# Mutations in a minibinder against a bacterial repeat domain-containing protein

Target, a bacterial repeat domain-containing protein: MENEMNVLTEEEIKQFVEGYGERKEGGRPIRIRIILATEGLGSFTALSCNTAKGCRSIWISPGSRVPLRAKPASGHKFSYWDYNDNYMSSEPNYTCNPHGAGSTITAHFDPEE

Starting minibinder: NEKELREDMEFKVMALLTKVENLKGLARKEPNGSDRDMFLMMLNKLRGMLEVLLSQVRNGKIKEKEFEKKHDELARMINLIADVLQ

Predicted structure:
Amino acid sequence: MENEMNVLTEEEIKQFVEGYGERKEGGRPIRIRIILATEGLGSFTALSCNTAKGCRSIWISPGSRVPLRAKPASGHKFSYWDYNDNYMSSEPNYTCNPHGAGSTITAHFDPEE
Amino acid sequence: NEKELREDMEFKVMALLTKVENLKGLARKEPNGSDRDMFLMMLNKLRGMLEVLLSQVRNGKIKEKEFEKKHDELARMINLIADVLQ
């Protein structure tokens, strides 16, 4: 199969739009965007998305398992996760199951004492 | 006449370009980022193909029959996207 990435075909469009339409109208879970934020100095990964590398959101099926791994900056410690400004967990390696489109997972980091 | 024919072909391509830009505005509002990125990629490729066609019309490098074929193919592709965004 040769690389024809610069040529768009009608069949490629049909396949995508049919799948998109099925996700929107067929009763199957649509993919939802989950926003990733930090308070304080640190980063984290959610699935393969690493906030230290500029990734700021993930797209999942609602209720999918999302492993979180916190990585505090030097001189800082992980404090807790929140989900839409509600406490979720104090475990730096925690798996959550987000359901709401546009929800925010926030990692909180505090300076070490 | 040839001038009027060329101007009609240009008008048809410009109409599709306008439709693509309007669809990009709708695509930017798609909440699923993977879907949004795919819509924008497809629409940007369609814009590029339309710009090539417009250049061919303006430079006299395409006959009316071939123009109609290419225009109709692009219009069908654009309408597939429009049907799910509009």

All structures were predicted, and every binding outcome was computed from their interfaces rather than measured.

## Round 1: M77V and V84I

With M77V and V84I in binder helix 3, predicted affinity fell. M77 had rested against target L8, T9, E10 and I13, and V84 against target V17 and Y20. Valine may have been too short to replace M77, but the variant could not be placed reliably on the target.

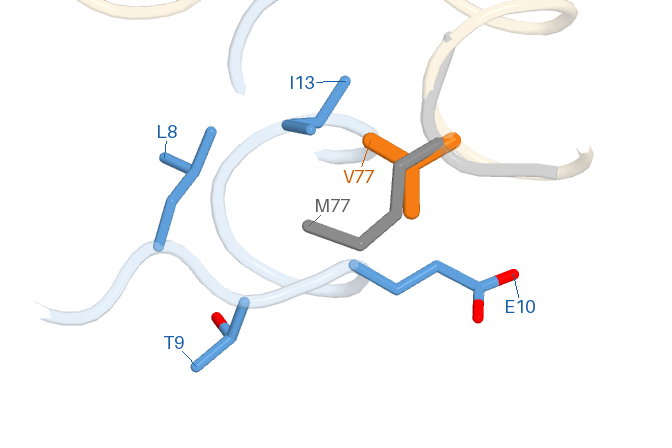
M77V overlaid on the earlier pose near target L8, T9, E10 and I13, with the old side chain gray, the new one orange and target residues blue. Only one of the repeated predictions is pictured each time, with dashes for its possible hydrogen bonds; some don't hold up in repeat predictions, and the text doesn't count them.

## Round 2: R36D and L80E

The R36D and L80E variant scored below the starting design. R36 in helix 2 had no stable contact, whereas L80 in helix 3 had lain against target I13 and K14. The new binding mode was uncertain, but a carboxylate would probably suit that isoleucine less well than leucine did.

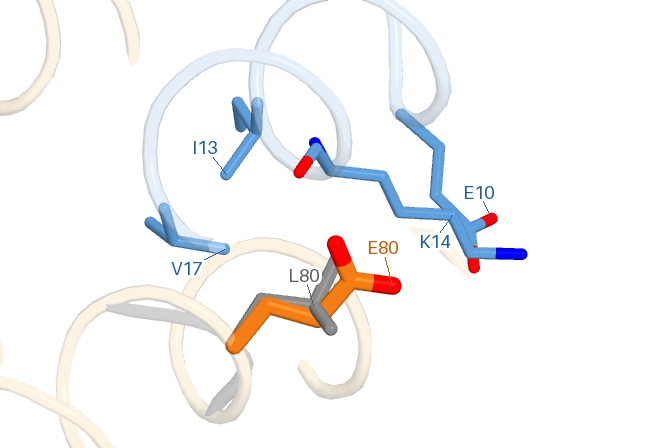
L80E overlaid on the earlier pose near target E10, I13, K14 and V17.

## Round 3: G33L and M49W

G33L and M49W, both in helix 2, were predicted to weaken binding. G33 had made no lasting contact, and M49 had only grazed target L8. Both mutations added bulk, but without a dependable model of the complex, the contacts did not explain the loss.

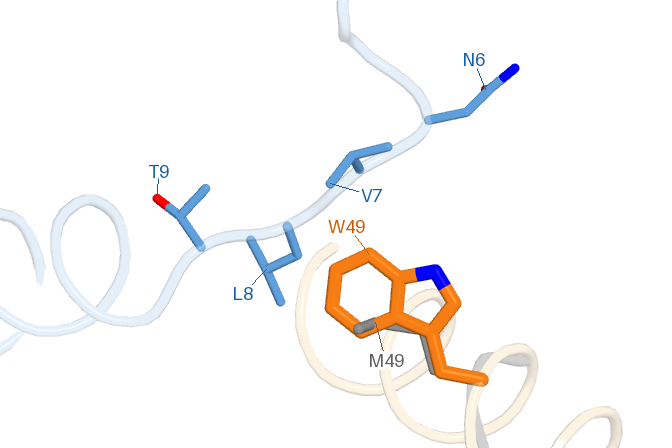
M49W overlaid on the earlier pose near target N6, V7, L8 and T9.

## Round 4: D35P and M49Q

Predicted affinity fell with D35P and M49Q in helix 2. D35 had leaned on target F16 and Y20 and formed a salt bridge with target R23. Proline lacks that charge and can distort a helix, although the pose was unresolved and M49Q may have contributed.

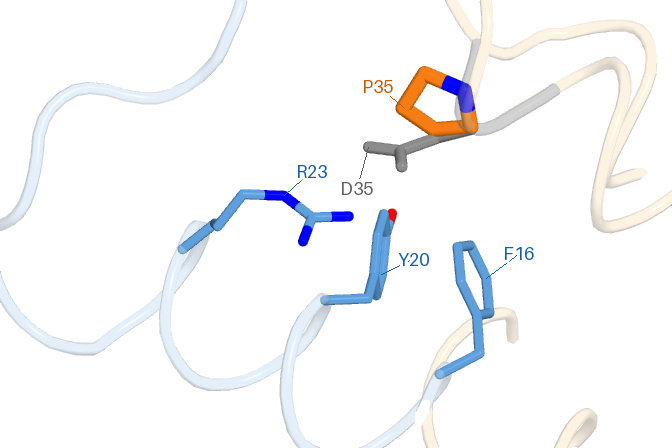
D35P overlaid on the earlier pose near target F16, Y20 and R23.

## Round 5: E30M and N32Y

The loop mutations E30M and N32Y left predicted affinity about the same. In a shifted pose, M30 still touched target Y20 but lacked the glutamate's hydrogen bond to it and its salt bridge with target K24, suggesting that these were dispensable. Position 32 had no steady partner before or after.

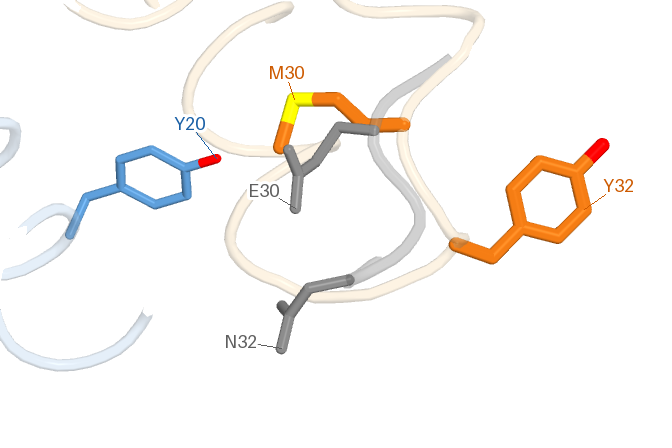
E30M and N32Y near target Y20, with the old binder overlaid on the new pose.

## Round 6: M38L and I81L

M38L in helix 2 and I81L in helix 3 together scored roughly level with the starting design. The pose moved, but L38 retained the contact with target F16 and L81 that with target I13, as might be expected of exchanges between similar hydrophobic residues.

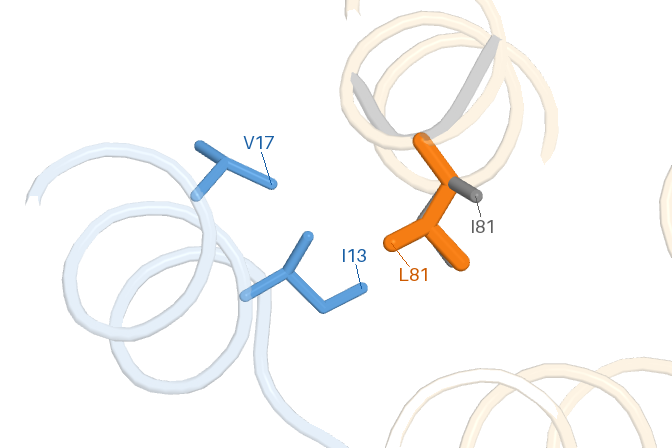
I81L near target I13 and V17, with the old binder overlaid on the new pose.

## Round 7: S34L and L46V

Predicted binding was essentially unchanged by S34L and L46V in helix 2. The pose shifted, position 34 remained unengaged, and the shorter V46 only brushed target L8, where L46 had made fuller contact. The starting sequence remained the best design so far.

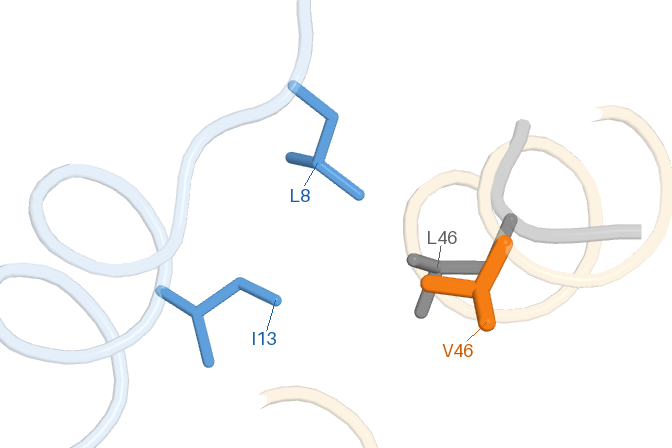
L46V near target L8 and I13.

## Round 8: G25E and M77K

With G25E in helix 1 and M77K in helix 3, predicted affinity rose sharply. E25 formed a salt bridge with target R65, where glycine had offered no contact. K77 kept methionine's contacts with target T9, E10 and I13 and hydrogen-bonded to the backbone of target L8, consistent with lysine's long aliphatic stem and polar tip.

The pose shifted, and helix 1 gained further salt bridges, from E4 to target K71 and from E7 and D8 to target R69. Neither mutation was tested alone, and both were carried forward.

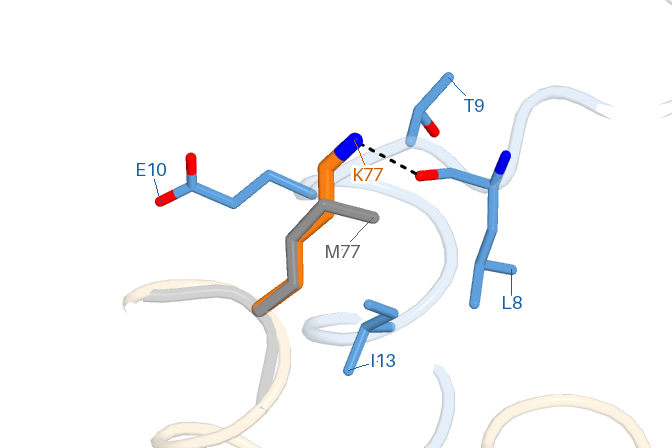
M77K near target L8, T9, E10 and I13, with the old binder overlaid on the new pose.

## Round 9: E4K and F11D

The helix 1 pair E4K and F11D scored far below the best design so far. E4 had paired with target K71, and F11 had covered target T45, P67, L68 and R69. Neither replacement held a contact, and the salt bridges of binder E7 and D8 disappeared as the pose moved. Charge reversal and loss of the aromatic ring were both plausible causes.

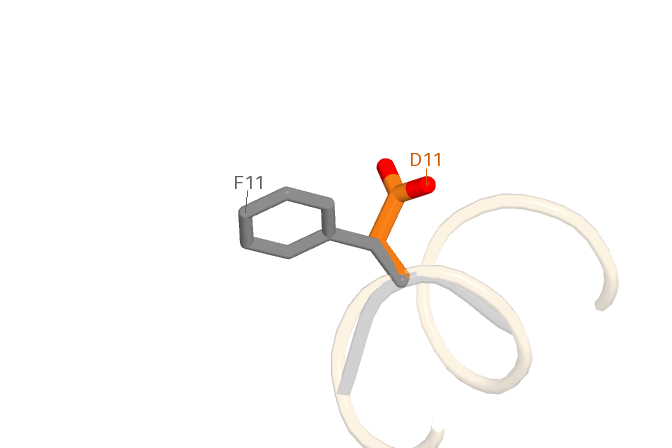
F11D, with the old binder overlaid on the new pose and no target residue close enough to draw.

## Round 10: M38K and A75E

M38K in helix 2 and A75E in helix 3 were predicted to strengthen binding. K38 lay against target F16 as methionine had, while E75 reached target S48 with a hydrogen bond unavailable to alanine. That bond may explain the gain, although its effect was not isolated. Both mutations were retained.

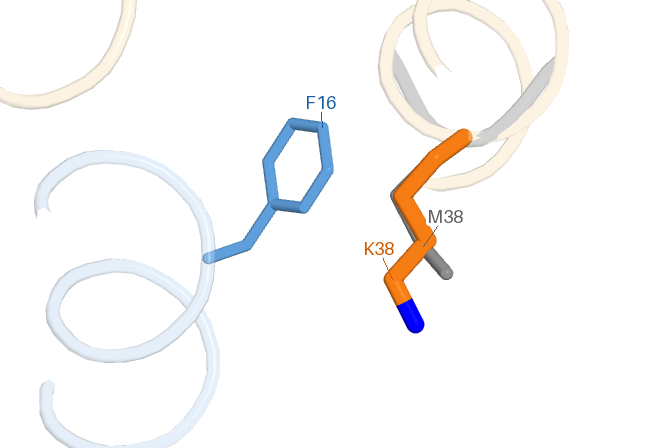
M38K beside target F16.

## Round 11: E7K and E75T

Predicted affinity fell steeply with E7K in helix 1 and E75T in helix 3. The salt bridge from E7 to target R69 and the hydrogen bond from E75 to target S48 were lost without replacement. The pose changed, and binder E4 and D8 also lost their salt bridges, possibly because K7 was repelled by the target's basic patch.

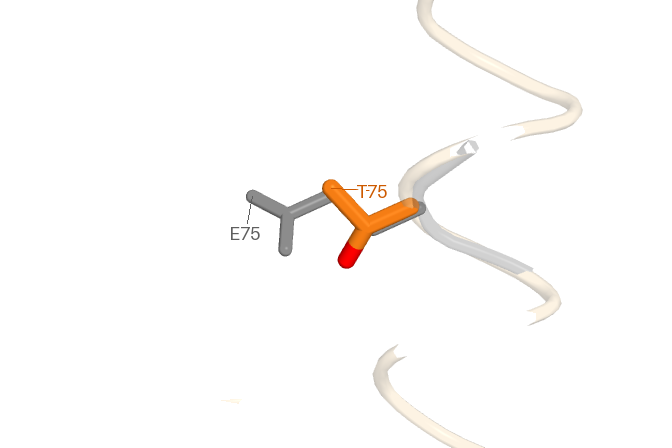
E75T, with the old binder overlaid on the new pose and no target residue near enough to show.

## Round 12: L26H and I81M

Combining L26H in helix 1 with I81M in helix 3 gave a variant that scored below the best design so far. L26 had skimmed target S61, whereas H26 met target P29; position 81 stayed against target I13. The cost may have arisen elsewhere, as binder N22 lost a hydrogen bond to target R65, and binder E30 and F39 lost their packing with target Y20.

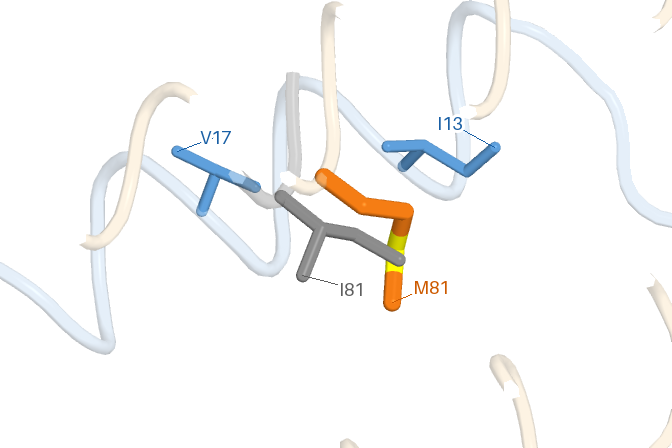
I81M near target I13 and V17.

## Round 13: F11Q and M42W

F11Q in helix 1 and M42W in helix 2 were predicted to weaken binding greatly. Glutamine removed the ring that had covered the surface around target P67, and tryptophan may have crowded the site M42 had occupied among target L8, I13 and F16. No reliable pose emerged to distinguish these explanations.

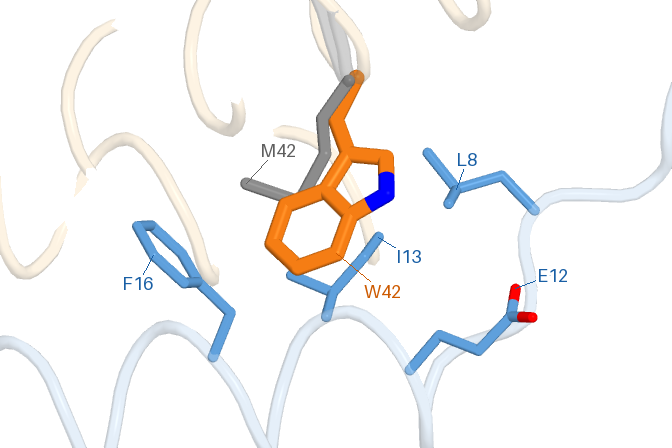
M42W overlaid on the earlier pose near target L8, E12, I13 and F16.

## Round 14: K12M and K19M

Predicted affinity rose when K12M and K19M were introduced in helix 1. Neither lysine had engaged the target steadily, nor did M12, but M19 settled against target L47, a hydrophobic match that may account for the improvement. Binder Q86 also gained a contact with target R31. Both mutations were carried forward.

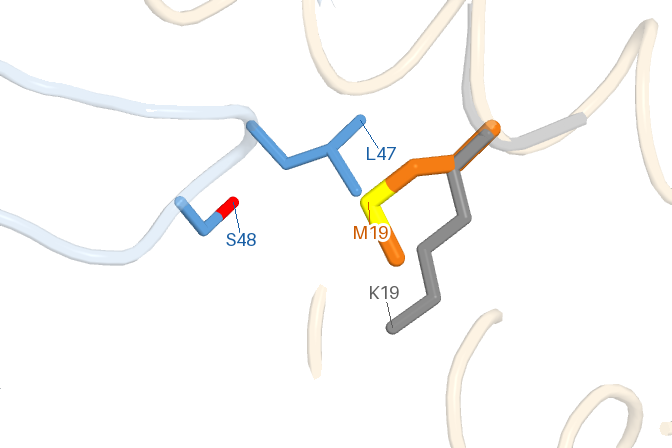
K19M near target L47 and S48.

## Round 15: M42F and V84I

M42F and V84I made little difference to predicted affinity and were not kept. F42 preserved the contacts with target L8, I13 and F16, and I84 those with target V17 and Y20. Both sites apparently tolerated slightly larger hydrophobic residues, hinting that M77V had been the costlier mutation in round 1.

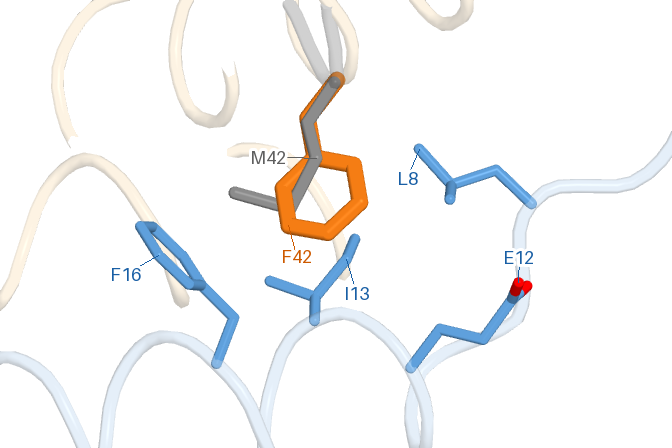
M42F near target L8, E12, I13 and F16.

## Round 16: K38Y and L80W

The K38Y and L80W variant scored below the best design so far. Like their predecessors, Y38 touched target F16, and W80 touched target E10, I13 and K14. The unchanged partners did not explain the decline, though the bulky rings may have fitted less well.

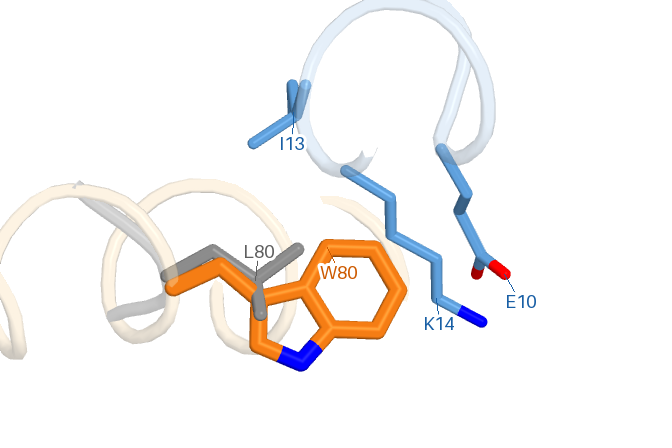
L80W near target E10, I13 and K14.

## Round 17: N22Y and Q86D

A large fall in predicted affinity followed N22Y in helix 1 and Q86D at the C-terminus. N22 had touched target S64 and hydrogen-bonded to both the backbone and side chain of target R65, while Q86 had rested on target R31. Neither new residue kept a contact. Binder E4, F11 and T18 also lost contacts with target K71, T45 and R65, respectively, suggesting that helix 1 was less well seated.

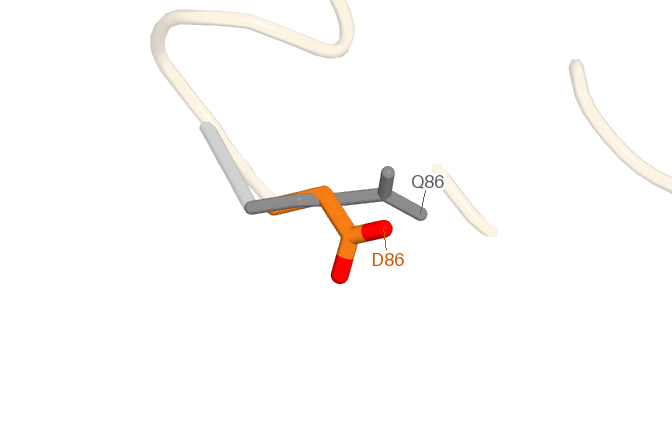
Q86D, with the old binder overlaid on the new pose and no target residue within drawing range.

## Round 18: D8Y and F39W

D8Y in helix 1 and F39W in helix 2 were predicted to weaken binding. Y8 traded aspartate's salt bridges with target R69 and K71 for a hydrogen bond to target N50. W39 kept the contacts with target F16 and Y20 and added target V17, so the lost charge pairing seemed the likelier cause.

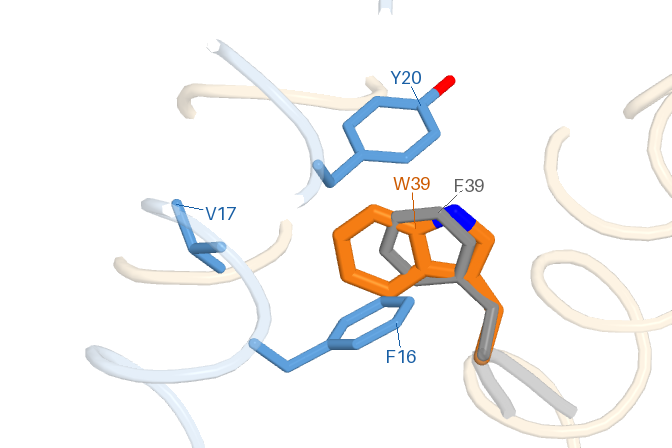
F39W near target F16, V17 and Y20.

## Final design and target preferences

The best design overall came from round 14. It carried K12M, K19M, G25E, M38K, A75E and M77K, and scored far above the start with a confidently predicted interface.

Final sequence: NEKELREDMEFMVMALLTMVENLKELARKEPNGSDRDKFLMMLNKLRGMLEVLLSQVRNGKIKEKEFEKKHDELERKINLIADVLQ

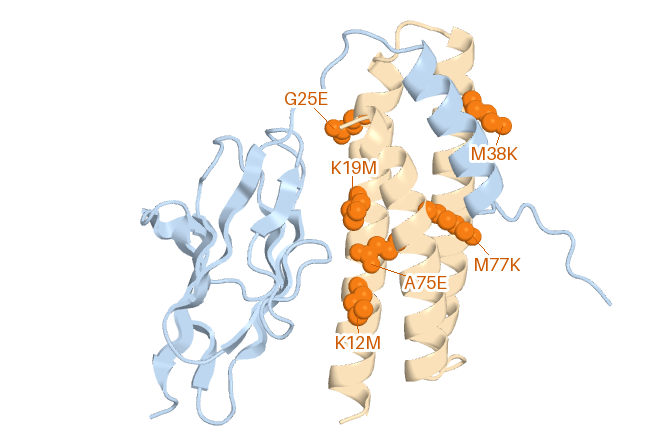
The final complex, with the target pale blue, the binder pale orange and side chains that differ from the start as orange spheres.

On binder helix 1, the predictions favored acidic residues at positions 4, 7 and 8 facing target R69 and K71, and at 25 facing target R65. They also favored an aromatic F11 beside target P67, a hydrophobic M19 on target L47 and a small hydrogen-bonding N22 at target R65.

On helices 2 and 3, they favored hydrophobic residues at 39, 42, 80, 81 and 84 over target L8, I13, F16, V17 and Y20. Around these, the preferred design used D35 to pair with target R23, E75 to bond with target S48, and a long K77 to reach the backbone of target L8.

Because mutations came in pairs, individual liabilities remained inferences. The predictions argued against removing or reversing the helix 1 acidic charges, making position 11 polar, enlarging 22, shortening 75 or 77, and introducing proline at 35, glutamate at 80 or tryptophan at 42 or 80.